Antibody Fv variants against a fructose-like phosphotransferase IIB component

The target is fructose-like phosphotransferase enzyme IIB component 1 from Bacillota.

Target sequence: MSKKIVGICACPVGIAHTYMAADAIEAAAKKLGYKSKVETQGSTGIEEKLSAKDLEEADLVIIATAVKLQEEDRLNGFEDKTVRVTLKDAITKSKEIIEENI

Starting Fv, numbered sequentially along each chain: VH: EVQLVQSGAEVKKPGASVKVSCKASGYIFISHMIHWVRQAPGQGLEWIGGISAEIDLIVYRRKFQGRVTMTADTSTSTVYMELSSLRSEDTAVYYCARLYKNFGYDVWGQGTLVTVSS VL: DVQVTQSPSSLSASVGDRVTITCRSSQSALNRLGKQLLSWYLHKPGKAPQLLIYEASKLESGVPDRFSGSGSGTDFTLTISSLQPEDFATYYCMQVHGLTYTFGQGTKVEIK

Every structure and binding outcome described here comes from computational prediction, and none is measured.

Trial 1 makes the substitutions H:S31->T/L:L33->I, where H: and L: mark the antibody's heavy and light chains and target residues go unprefixed. Predicted binding is essentially unchanged. In CDR-H1, threonine rests against V13 as serine does. In CDR-L1, isoleucine keeps leucine's contact with Y19 but loses the one with E48. This conservative pair appears tolerated, and the starting design remains the baseline, the best design so far.

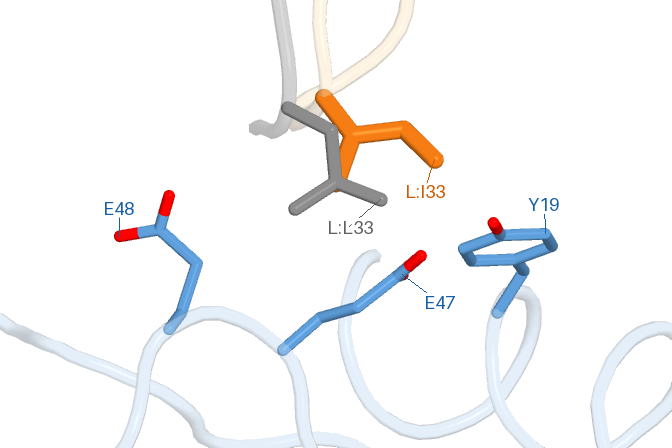
L:L33->I near target Y19, E47 and E48, with the old side chain gray, the new one orange and target residues blue. Only one of the repeated predictions is pictured each time, with dashes for its possible hydrogen bonds; the text goes by what most predictions agree on, which may be fewer bonds.

Trial 2, L:L99->M, performs on a par with the baseline in silico and is not kept. This CDR-L3 position lies against I91 with either side chain, and H:E54 gains a hydrogen bond to the V13 backbone. Flexible, nonpolar methionine plausibly fills much the same space as leucine.

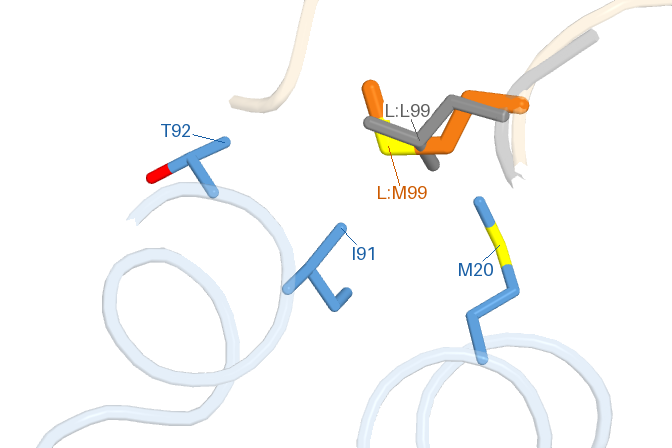
L:L99->M beside target M20, I91 and T92.

Trial 3 combines H:E54->R/L:L99->T, and predicted affinity stays about level. In CDR-H2, arginine still meets P12 but gives up glutamate's packing and hydrogen bond with H17. The smaller threonine only grazes M20 and I91, while H:F103 gains contacts with A16 and M20. Gains and losses may cancel, and the baseline stands.

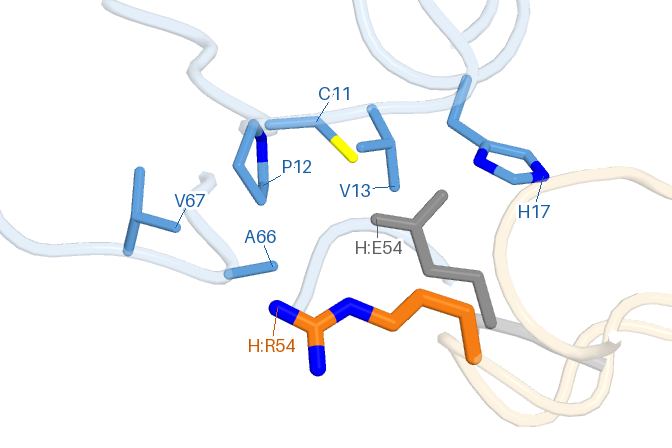
H:E54->R with target residues including P12, V13 and H17.

Trial 4, H:S31->F/H:L57->Q, underperforms in silico and is set aside. In the baseline, these positions touch V13 and I91, respectively. The variant cannot be placed reliably on the target, so its contacts are unknown. Crowding near V13 or a polar amide against hydrophobic I91 could be responsible.

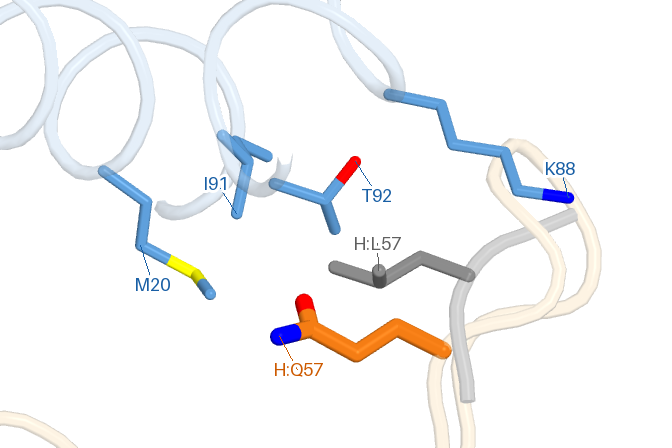
H:L57->Q with target M20, K88, I91 and T92.

With H:I55->Y/L:L33->R in trial 5, predicted binding is reduced, and neither substitution is kept. The original isoleucine sits against H17 and L87, and the leucine against Y19 and E48. The variant puts a large ring and a positive charge in place of these aliphatic groups, but its modelled position is too uncertain to show which matters.

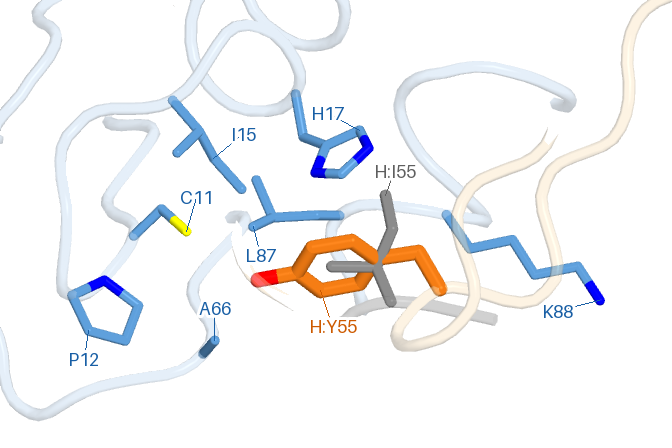
H:I55->Y among target residues including H17, L87 and K88.

Trial 6 introduces H:K101->N/L:R32->T. Predicted affinity is much higher, and this variant becomes the baseline. In CDR-H3, asparagine preserves lysine's contact with I15. In CDR-L1, the old arginine forms a salt bridge with E26, touches A22 and reaches the V38 backbone with a hydrogen bond. Threonine instead makes hydrogen bonds with D23, one involving backbone, and lies against E26 and A27. L:N31 also meets D23, and H:F103 settles onto A16 and M20. A short hydroxyl side chain may let the loop sit closer to the target helix, although the pair does not reveal each substitution's share of the gain.

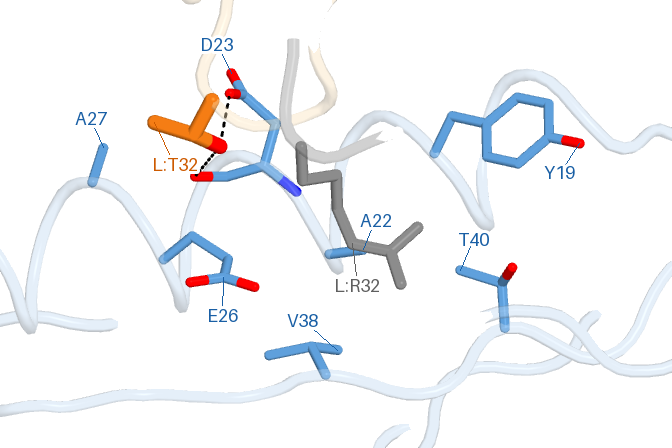
L:R32->T with target residues including D23, E26, A27 and V38.

Trial 7 tests H:I28->M/L:Y101->L, which lowers predicted affinity and is dropped. Neither side chain at H:28 engages the target consistently. L:Y101 only brushes M20, and leucine there has no lasting contact. These small differences do not explain the result well, though the tyrosine ring might support neighboring loops.

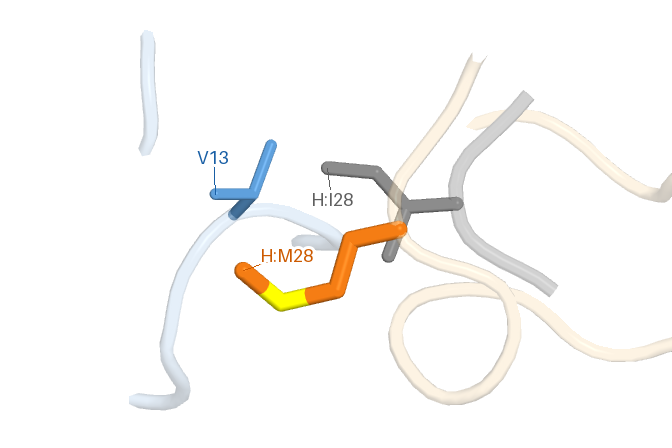
H:I28->M shown with target V13.

In trial 8, H:D56->S/H:L57->W sharply reduces predicted binding, so the baseline stays. Aspartate offers K88 a backbone hydrogen bond and a salt bridge, whereas serine scarcely reaches it. Tryptophan extends beyond leucine's partner, I91, to M20, K88 and T92, while H:M33 loses its contact with M20. The lost charge pair, disruption by the bulky indole, or both could outweigh the wider coverage.

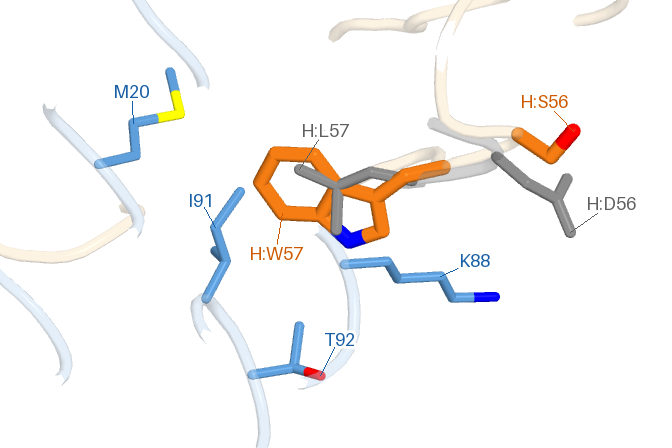
H:D56->S/H:L57->W beside target M20, K88, I91 and T92.

Trial 9, H:E54->L/L:Q36->N, outperforms the baseline in silico, and both substitutions are carried forward. Leucine stays against H17 without glutamate's hydrogen bond or its contact with P12. Position L:36 has no persistent target contact before or after. Leucine may avoid the cost of stripping water from a carboxylate beside a largely nonpolar loop, but an indirect contribution from L:N36 cannot be excluded.

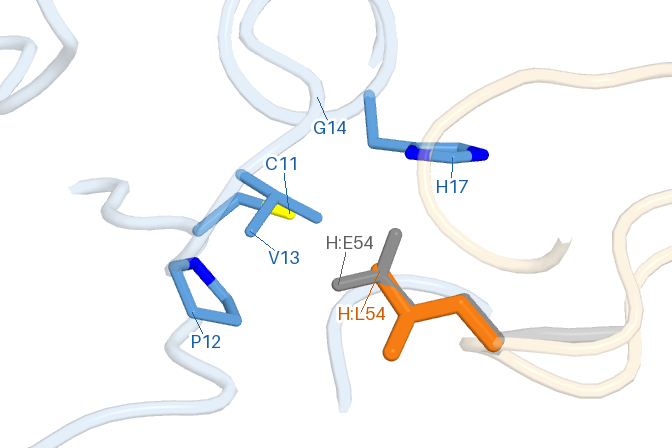
H:E54->L near target C11, P12, V13, G14 and H17.

Trial 10 makes the single substitution H:S52->G, and predicted affinity is lower. Serine both touches H17 and forms a hydrogen bond with it, while glycine makes no stable contact. Losing the hydroxyl is the simplest explanation, perhaps compounded by a more flexible CDR-H2. Serine is retained.

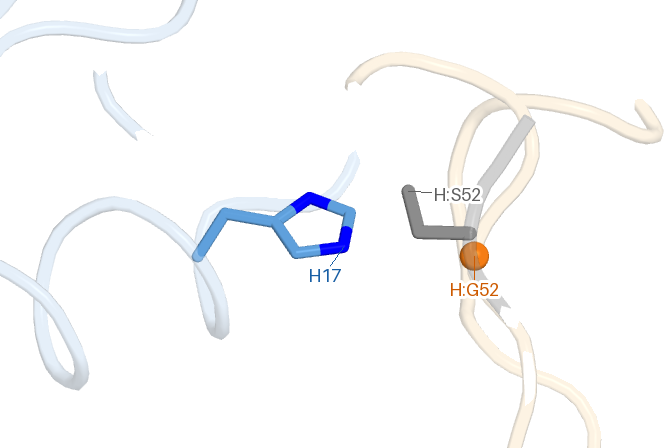
H:S52->G next to target H17.

Trial 11, L:L99->F, underperforms by a wide margin in silico. Phenylalanine keeps leucine's contact with I91 and adds T92. Since methionine is tolerated here on an earlier baseline, the likely difficulty is fitting a broad, rigid ring against this helix. Hydrophobicity alone seems insufficient, and leucine stays.

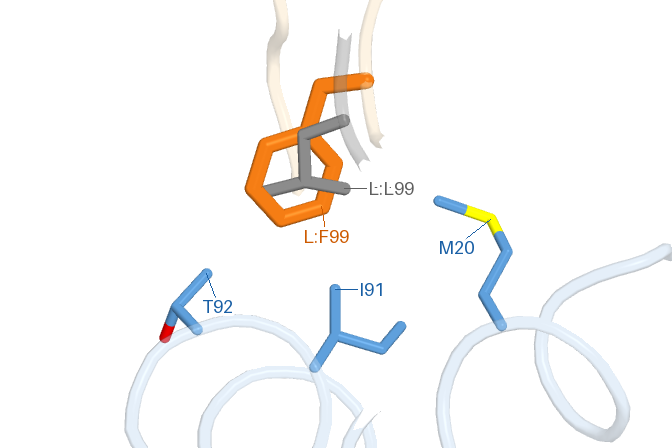
L:L99->F beside target M20, I91 and T92.

For L:T32->D in trial 12, predicted binding is reduced. Aspartate preserves the backbone hydrogen bond with D23 and the contacts with E26 and A27, and adds a salt bridge to K30. However, it loses threonine's other hydrogen bond and puts a negative charge close to D23. That mismatch probably costs more than the salt bridge returns, and the baseline keeps threonine.

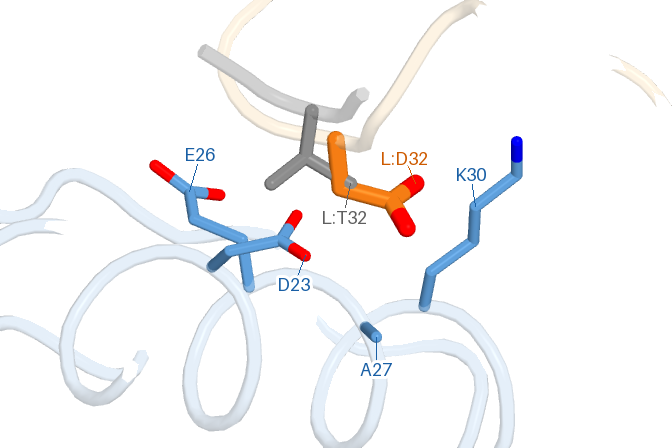
L:T32->D with target D23, E26, A27 and K30.

Trial 13 applies H:Y100->A. Predicted binding is improved, and alanine joins the baseline. Both side chains make only glancing contact with A16, so direct contacts do not account for the gain. Removing the ring might give CDR-H3 room to settle, but that is conjecture.

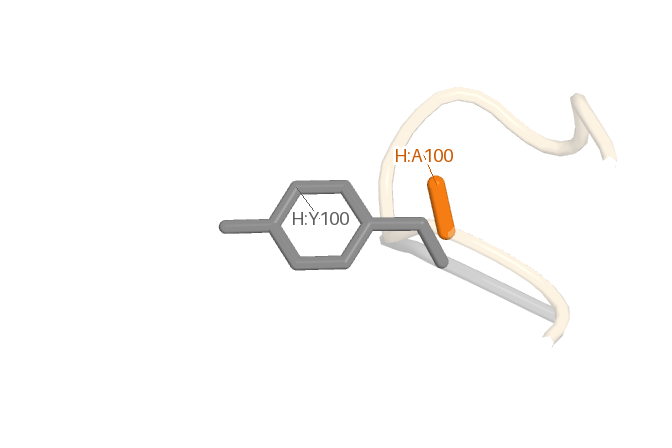
H:Y100->A, with no target residue near enough to be drawn.

Trial 14 pairs L:T32->R/L:L99->R, giving lower predicted affinity, and neither is adopted. L:R32 leaves D23, E26 and A27 to touch A22 and form hydrogen bonds with T40 and the V38 backbone. Its neighbors shift too: L:N31 loses D23, and L:L33 trades A22 and D23 for E47. L:R99 keeps I91 and adds T92, bringing charge to a hydrophobic contact, while H:D56 gains a salt bridge with K88. The retreat of CDR-L1 from D23 fits the reading of trial 6, although either arginine could contribute.

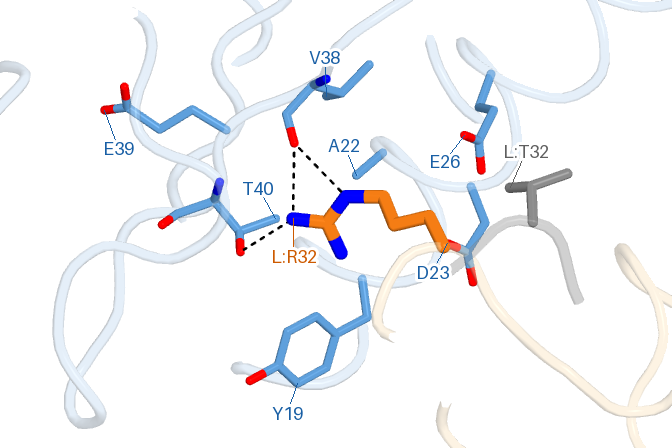
L:T32->R with target residues including A22, D23, V38 and T40.

Trial 15, H:Y105->F/L:L33->R, leaves predicted binding about the same, and the baseline holds. Neither ring at H:105 has a steady partner on the target. L:R33 keeps leucine's contact with A22 but exchanges Y19 and D23 for a salt bridge with E26 and a hydrogen bond to the V38 backbone. L:T32 gains a hydrogen bond to E26 as L:N31 loses D23, so polar interactions may offset lost packing. This tolerance casts suspicion on H:I55->Y in trial 5, though the baselines differ.

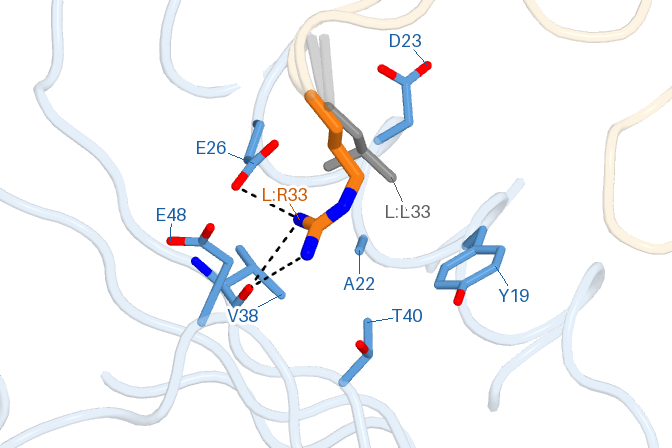
L:L33->R with target residues including Y19, A22, D23, E26 and V38.

The best design overall is the trial 13 variant, carrying H:E54->L/H:Y100->A/H:K101->N/L:R32->T/L:Q36->N. Its predicted affinity is far higher than that of the starting design, and its interface is modelled with confidence.

Final sequence: VH: EVQLVQSGAEVKKPGASVKVSCKASGYIFISHMIHWVRQAPGQGLEWIGGISALIDLIVYRRKFQGRVTMTADTSTSTVYMELSSLRSEDTAVYYCARLANNFGYDVWGQGTLVTVSS VL: DVQVTQSPSSLSASVGDRVTITCRSSQSALNTLGKNLLSWYLHKPGKAPQLLIYEASKLESGVPDRFSGSGSGTDFTLTISSLQPEDFATYYCMQVHGLTYTFGQGTKVEIK

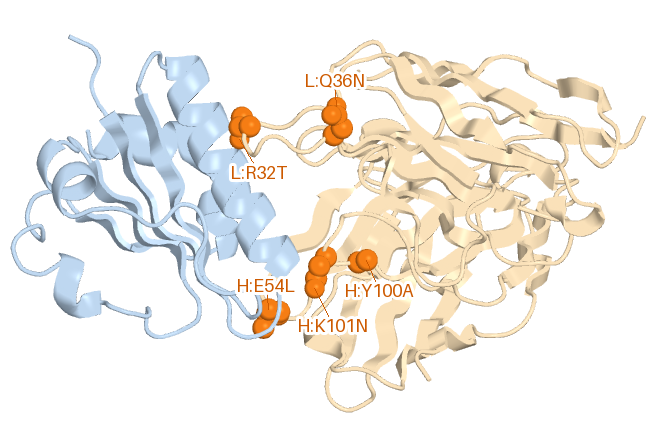
The whole final complex, with the target pale blue, the binder pale orange and side chains that differ from the start as orange spheres.

Against this target, the predictions favor moderate-sized nonpolar side chains interspersed with short polar ones. CDR-H2 surrounds H17, with a hydroxyl at H:S52 for hydrogen bonding, H:L54 also reaching C11 and V13 in the final model, and H:I55 reaching L87. H:D56 supplies an acidic partner for K88, while aliphatic H:L57 and L:L99 cover I91, with methionine an accepted alternative at L:99. H:M33 and H:F103 share M20, and the phenylalanine also covers A16 and Y19. Small H:S31 and H:N101 meet V13 and I15, respectively. Facing acidic D23 and E26, the preferred residue at L:32 is short, neutral threonine, flanked by L:N31 and L:L33. At H:100, alanine is favored over tyrosine.

The predictions argue most directly against phenylalanine at L:99, a negative charge at L:32 and removal of the H:S52 side chain. Paired substitutions add more tentative cautions against aromatic bulk at H:31, H:55 or H:57, glutamine at H:57, arginine at L:32 or L:99, and replacing H:I28, H:D56 or L:Y101. Overall, predicted binding appears to depend more on a close fit around H17, D23 and I91 than on large side chains that reach extra target residues.